Mutating a minibinder against PurS

The binder covers a largely helical surface of PurS, a subunit of phosphoribosylformylglycinamidine synthase from a Candidatus Woesearchaeota archaeon. Two helical stretches of the target form most of this surface, bordered by strands and loops. All structures and binding effects described here come from computation, and none has been checked by experiment.

Target sequence: MPAKTVEMIVSLKVPDTTAITALQTLQKIGFSKIRNVGRYDYYKFSIEGNEEKFRSQICKADILVNANKHAYTFSIPRENNIKILVKNINDDGSIILATLKNRLGFKNIEKIEKGTLWSLTIEADEKEAGKIADKAAKELLVNENYQEYKILGD

Starting binder, 68 residues: QDDEDLFQFLLKMFKALKKKMKKKRKKKGGGDDEIESFFMKLFRVLQNNDDDFEEKFEKLMQEFLSIN

Predicted structure:
């Protein structure tokens, strides 16, 4: 029985001060072409069973989504921007998985991956924007001692 | 884990700004006591690790960035 995957991203409903400060810092240290920074919590679930039913249930898990503070979506935003997924190298998601299965009743989750999705709006062509994003990740957004990153493809 | 990741991100942000400001000071031929005092304030916020250290750090950073 093949496992199915569901991706969910979560953001603040109000302006994200961490993202705002990250933008200002990047511009100050030399990234003048970066015009905006978005930040999302990222989750990827490997599940057994119906994906649509799972989506309707997982968005209600308050350890992932606080309905008062957060917005969520099951699709990565389709903006003209570069996405950088940052993940902790040795984080297998076991703590969140245990909570979802044992306390919240999500028995059908096999695995969880989690990370931070950064969305950069860059005033450059695609090739140059990719280079700027990679450099910004290395200089600020990623702590390479314990994190890895991937620029999500176009 | 999320708190530790945020702490490490803010620390990296602090180090990147400090490095950039050191280059600016070297170019101008001297230290700026106000800039160094400001970085000491940021560092103390990280060391205190109060419940609201993220908010305090980001407010101080935005003040610094608005001036410089």
């Amino acid at each position: 029985m093949p496992a199915k995957t569901v991706e969910m991203i979560v953001s603040l409903k109000v302006p994200d001060t961490t993202a705002i400060t990250a933008l200002q810092t990047l511009q100050k240290i030399g990234f003048s072409k970066i015009r905006n920074v978005g930040r999302y919590d990222y989750y990827k679930f490997s599940i057994e069973g119906n994906e649509e039913k799972f989506r309707s249930q997982i968005c209600k898990a308050d350890i992932l989504v606080n309905a008062n503070k957060h917005a969520y979506t099951f699709s990565i935003p389709r903006e003209n921007n570069i996405k950088i997924l940052v993940k902790n190298i040795n984080d297998d998601g076991s703590i969140i998985l245990a909570t979802l299965k044992n306390r919240l009743g999500f028995k059908n989750i096999e695995k969880i991956e989690k990370g931070t999705l950064w969305s950069l709006t860059i005033e450059a062509d695609e090739k140059e924007a990719g280079k700027i994003a990679d450099k910004a990740a290395k200089e600020l957004l990623v702590n390479e001692n314990y994190q890895e990153y991937k620029i999500l493809g176009d | 884990q999320d708190d530790e990741d945020l702490f490490q991100f803010l620390l990296k942000m602090f180090k990147a700004l400090k490095k950039k400001m050191k280059k600016k000071r070297k170019k101008k031929g001297g230290g700026d006591d106000e800039i160094e005092s400001f970085f000491m304030k940021l560092f103390r916020v990280l060391q205190n690790n109060d419940d609201d250290f993220e908010e305090k750090f980001e407010k101080l950073m935005q003040e610094f960035l608005s001036i410089n």

At the start, the binder's first helix lies across the target's Thr18 to Ile29 stretch and the region around Leu140, while its third helix runs from target Thr17 to Lys28. Each variant is made from, and compared with, the best design so far, called the template.

1. When you mutate methionine 21 to glutamine in the binder, predicted affinity for the target falls. In the template, Met21 sits in the first helix and rests against target Lys28. The long hydrocarbon stem of a lysine makes a good nonpolar partner, which a polar amide may suit less well. The variant yields no reliable pose, so this remains an inference.

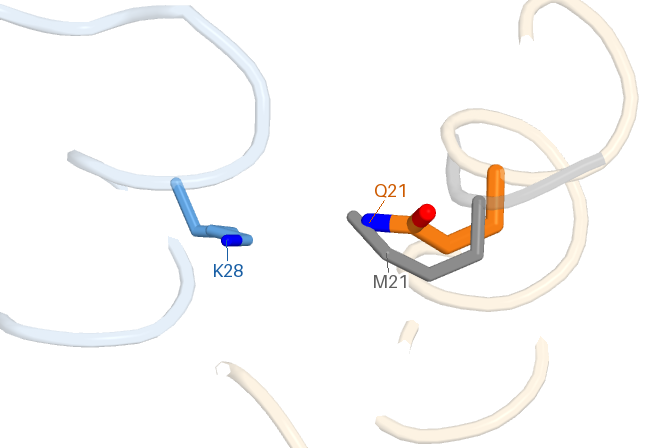
Methionine 21 to glutamine beside target Lys28, with the old side chain gray, the new one orange and target residues blue. Here and below, any dashes link polar atoms that lie close in one sampled model; the text counts only contacts that most of the models share.

2. The variant combining aspartate 5 to phenylalanine and methionine 13 to asparagine loses modeled binding strength against the template. Both sites are in the first helix, where Asp5 hydrogen-bonds to target Asn88 and Met13 packs against target Thr21, Thr25 and Leu140. Phenylalanine cannot make that bond, and asparagine offers little nonpolar surface. Either could be responsible, and the variant's placement is too uncertain to say more.

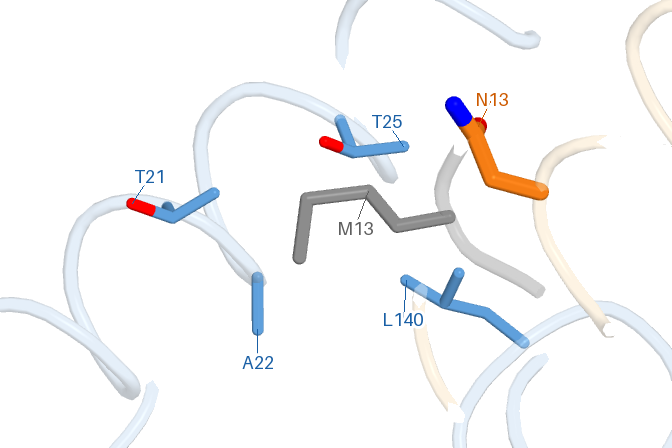
Methionine 13 to asparagine, with target Thr21, Ala22, Thr25 and Leu140.

3. Versus the template, asparagine 68 to glutamine is predicted to bind worse. Asn68 ends the binder and hydrogen-bonds through its backbone to target Lys28. A slightly longer side chain should still allow that bond, so the contacts do not explain why the variant has no dependable pose.

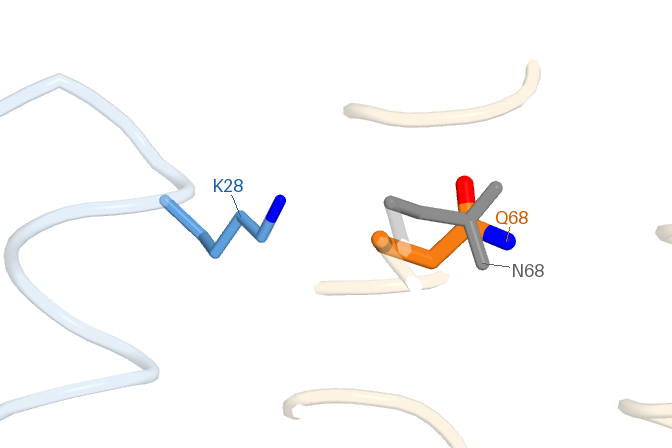
Asparagine 68 to glutamine, with target Lys28.

4. The computed verdict on aspartate 5 to glutamate is reduced binding. The charge is preserved, but the carboxylate moves one carbon farther out, which may disturb the hydrogen bond to target Asn88 in this template. No trustworthy pose emerges to confirm it.

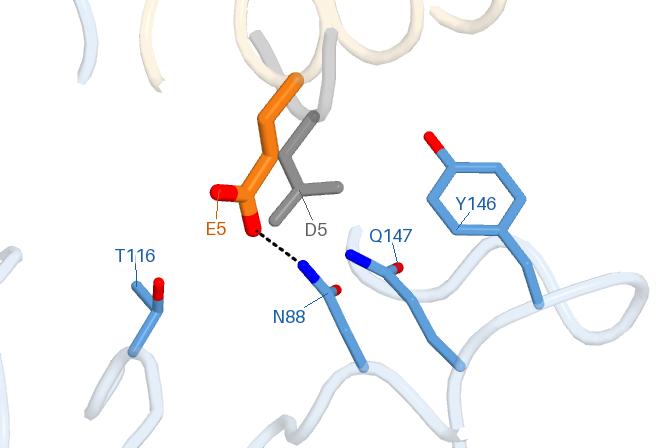
Aspartate 5 to glutamate, with target Asn88, Thr116, Tyr146 and Gln147.

5. Methionine 61 to aspartate is assessed for its effect on binding, and the prediction is unfavorable. Met61, in the third helix, lies against target Thr21. The variant cannot be placed with confidence, but a short, charged side chain would probably lose this packing and be costly to shield from water.

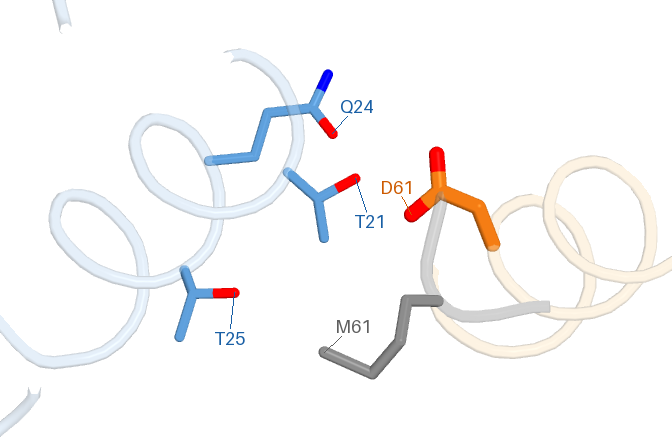
Methionine 61 to aspartate, laid onto the template's pose, with target Thr21, Gln24 and Thr25.

6. Glutamate 4 to isoleucine, together with methionine 21 to isoleucine, is a predicted loss for binding. In the template's first helix, Glu4 only grazes target Tyr146, while Met21 leans on target Lys28. Isoleucine is nonpolar but shorter and stiffer than methionine, so reach may matter at position 21, along with polarity. With two mutations and no settled pose, neither can be singled out. The starting design is still the template.

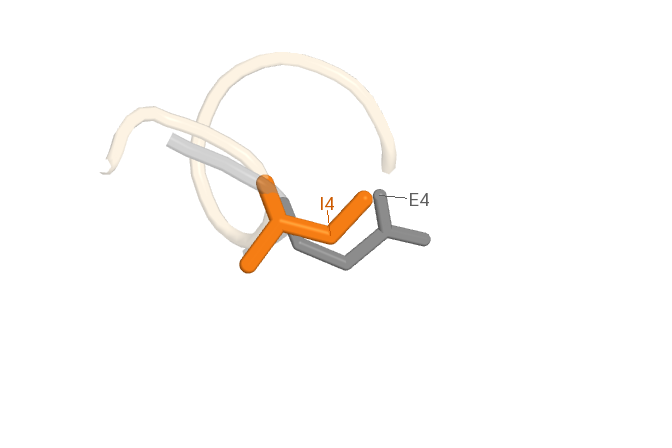
Glutamate 4 to isoleucine, with no target residue near enough to draw.

7. When you mutate lysine 20 to tyrosine, predicted affinity rises. Lys20, in the first helix, packs against target Ile29, whereas Tyr20 covers both Ile29 and Lys28. The broad ring likely fits these nonpolar surfaces better, and it removes a positive charge near the target's lysine. This variant becomes the template.

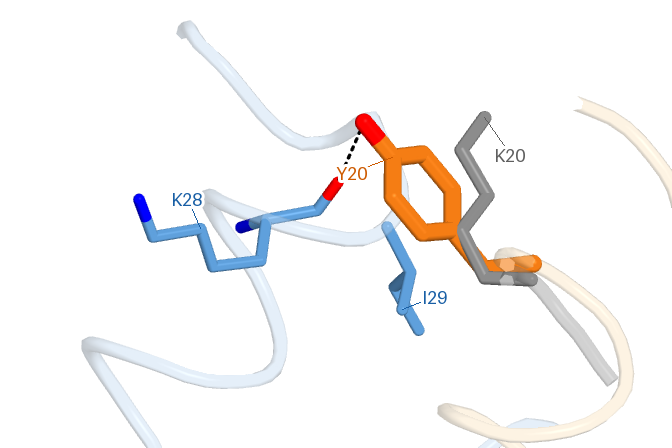
Lysine 20 to tyrosine, with target Lys28 and Ile29.

8. The lysine 12 to histidine variant loses strength against the template in the prediction. From the first helix, Lys12 hydrogen-bonds to the target backbone at Lys138 and Val142 and packs against Glu139, Leu140 and Asn143. His12 bonds to the backbone at Leu140 and Val142 instead, and packs on those two residues and Asn143. Elsewhere, binder Asp5 loses a hydrogen bond to target Tyr146, binder Phe9 leaves target Leu140, and binder Tyr20 leaves target Lys28. A long, flexible, positive side chain seems better suited to the backbone carbonyls at this helix end.

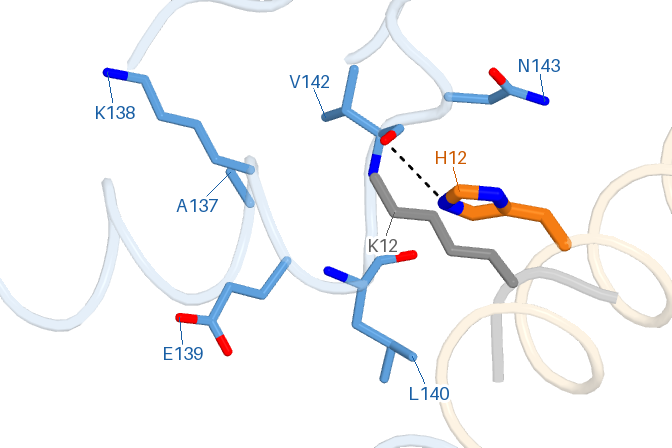
Lysine 12 to histidine, with target Ala137 through Leu140, Val142 and Asn143.

9. Compared with the template, glutamine 62 to aspartate is expected to bind worse. Gln62, in the third helix, only brushes target Thr17 here, and Asp62 only brushes target Lys28 as the binder shifts position. Binder Glu54, Phe57 and Met61 gain packing on target Ile20, Gln24 and Lys28, respectively, while binder Leu65 loses Gln24. The new contacts apparently do not make up for the changed arrangement.

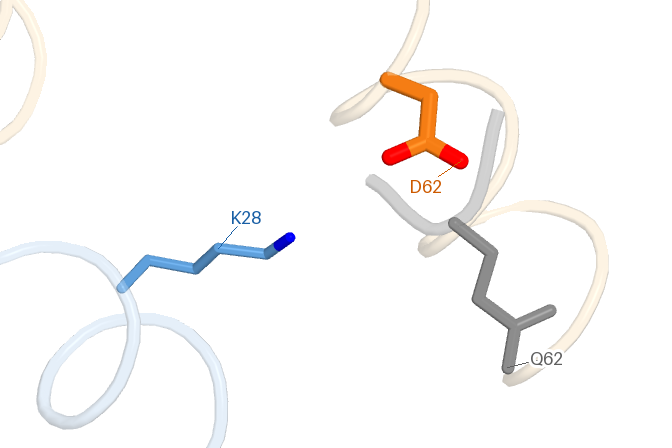
Glutamine 62 to aspartate, with the old binder laid onto the new pose and target Lys28 drawn.

10. The computed verdict on aspartate 5 to glutamate, now made alongside Tyr20, is sharply reduced binding. In this template Asp5 hydrogen-bonds to both Asn88 and Tyr146 of the target. The longer side chain may be unable to keep that geometry, though the variant again lacks a reliable pose.

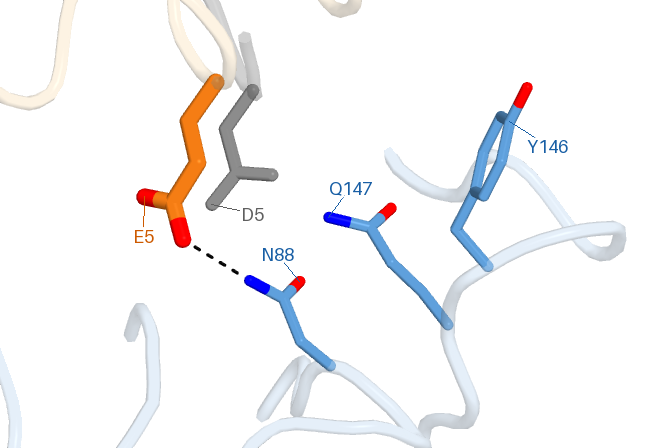
Aspartate 5 to glutamate, with target Asn88, Tyr146 and Gln147.

11. Aspartate 5 to glutamate is evaluated together with glutamate 58 to leucine, and the predicted call is favorable. Glu5 gives up the aspartate's hydrogen bonds and lightly touches target Asn88, Thr116 and Gln147. In the third helix, Glu58 makes only slight contact with target Thr17 and Thr18, whereas Leu58 packs against both and against Thr21. Binder Met13 also gains packing on target Ala22, and binder Glu54 a hydrogen bond to target Thr18. Because Glu5 alone does badly on the same template, the leucine probably supplies the gain by covering the threonines' methyl groups, although it is not tested by itself. Both mutations enter the template.

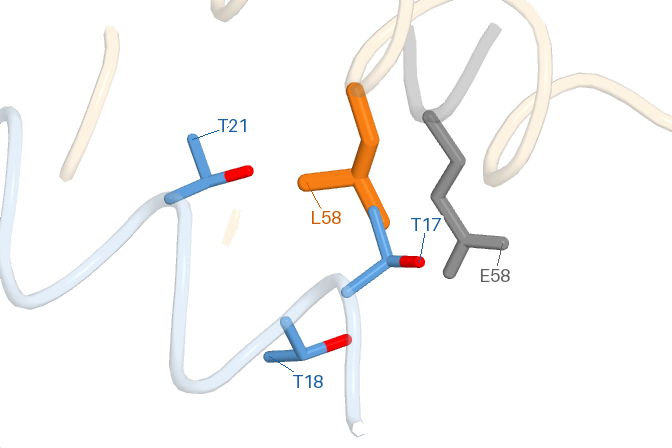
Glutamate 58 to leucine, with target Thr17, Thr18 and Thr21.

12. Leucine 6 to glutamate is a predicted gain for binding. Leu6, in the first helix, has no lasting contact with the target. Glu6 forms a salt bridge with Arg39, on a target strand, and a hydrogen bond with target Thr18. These well-matched polar partners appear to outweigh the packing that binder Lys12 loses on target Glu139 and Val142. Glu6 is carried forward.

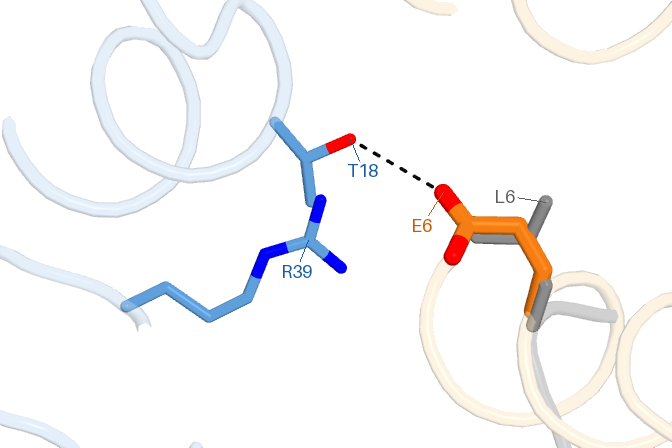
Leucine 6 to glutamate, with target Thr18 and Arg39.

13. When you mutate glutamate 36 to aspartate, predicted affinity roughly holds. This position is in the second helix, and neither side chain makes steady contact with the target, so little change is unsurprising. The template keeps Glu36.

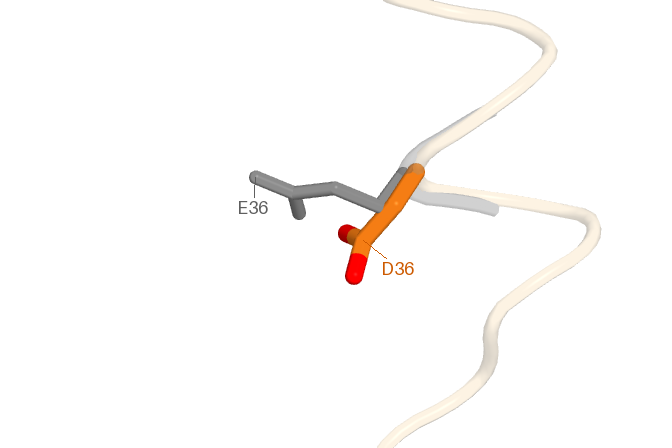
Glutamate 36 to aspartate, with no target residue near enough to draw.

14. The glutamate 5 to asparagine variant keeps about the same modeled strength as the template. Glu5 skims target Asn88, Thr116, Tyr146 and Gln147, while Asn5 hydrogen-bonds to Asn88, and binder Lys12 regains packing on target Val142. These contacts bring no clear benefit, suggesting that this template does not need a charge at position 5. Glu5 stays.

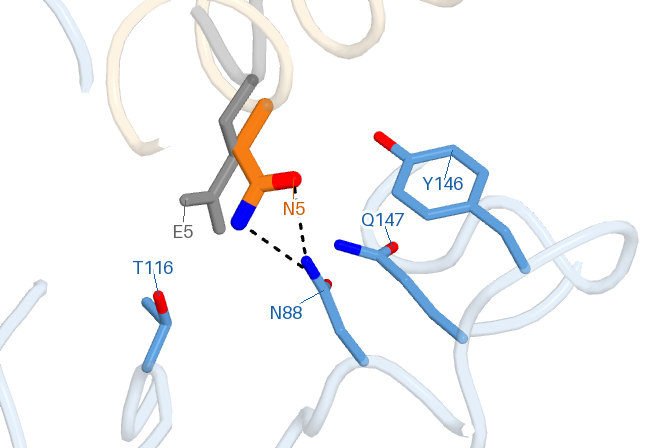
Glutamate 5 to asparagine, with target Asn88, Thr116, Tyr146 and Gln147.

15. Versus the template, leucine 17 to arginine is predicted to bind far worse. Leu17, in the first helix, has only light contact with target Lys28 and Ile29. Arginine would bring bulk and a positive charge close to that lysine, which may explain why no convincing pose is found. A lightly contacting position can still restrict what fits.

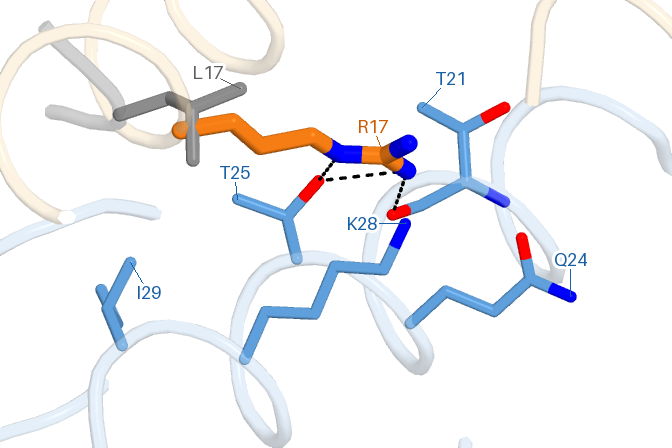
Leucine 17 to arginine, with target Thr21, Gln24, Thr25, Lys28 and Ile29.

16. The computed verdict on alanine 16 to valine is improved binding. Ala16, in the first helix, scarcely reaches target Ile29, Glu139 and Leu140. Val16 packs against Ile29 and Leu140, plausibly filling a nonpolar gap between the two target helices. The gain comes even though binder Lys12 loses its hydrogen bond to the backbone of target Lys138. Val16 is kept.

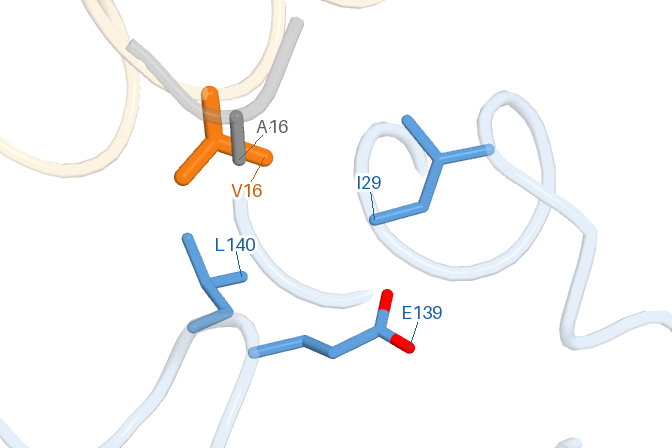
Alanine 16 to valine, with target Ile29, Glu139 and Leu140.

This last variant is the best overall. It carries Glu5, Glu6, Val16, Tyr20 and Leu58, has a confidently modeled interface, and is predicted to bind far better than the starting design.

Final binder: QDDEEEFQFLLKMFKVLKKYMKKKRKKKGGGDDEIESFFMKLFRVLQNNDDDFEEKFLKLMQEFLSIN

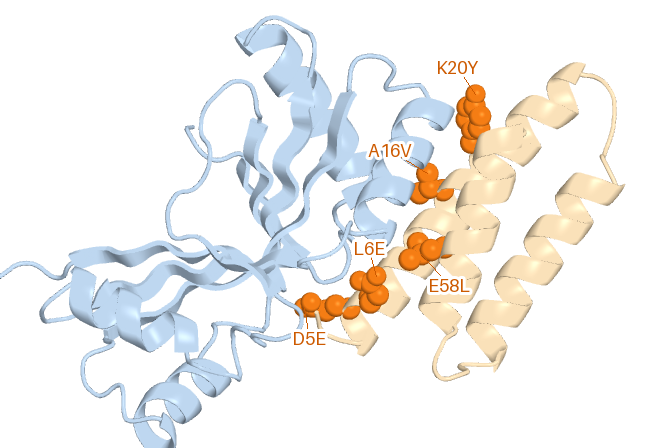
The final complex, with the target pale blue, the binder pale orange and the side chains that differ from the start as orange spheres.

For this target, the predictions favor a nonpolar center. Binder Phe9 and Met13 cover the patch around target Ala22 and Leu140, with Phe9 also reaching Trp118 and Leu141. A small branched side chain at position 16 spans target Ile29 and Leu140, and an aromatic ring at 20 covers Lys28 and Ile29, with Tyr20 also bonding to the Lys28 backbone in the final model. On the third helix, nonpolar Leu58, Met61 and Leu65 follow the target helix from Thr17 to Lys28.

Around that center, the predictions favor polar groups with specific partners: an acid at binder position 6 for target Arg39 and Thr18, lysine at 12 for the backbone of target Val142, and glutamine at 62, which finally bonds to target Thr21. Position 5, facing target Asn88, depends on context: glutamate is unfavorable on its own in the early templates but about equal to asparagine later. The predictions argue against arginine at 17, aspartate at 61 or 62, histidine at 12, and glutamine at 21 or 68. Like charges remain close in two places, binder Glu5 by target Asp91 and binder Lys24 by target Lys28, and these pairs are worth watching when adding further charge.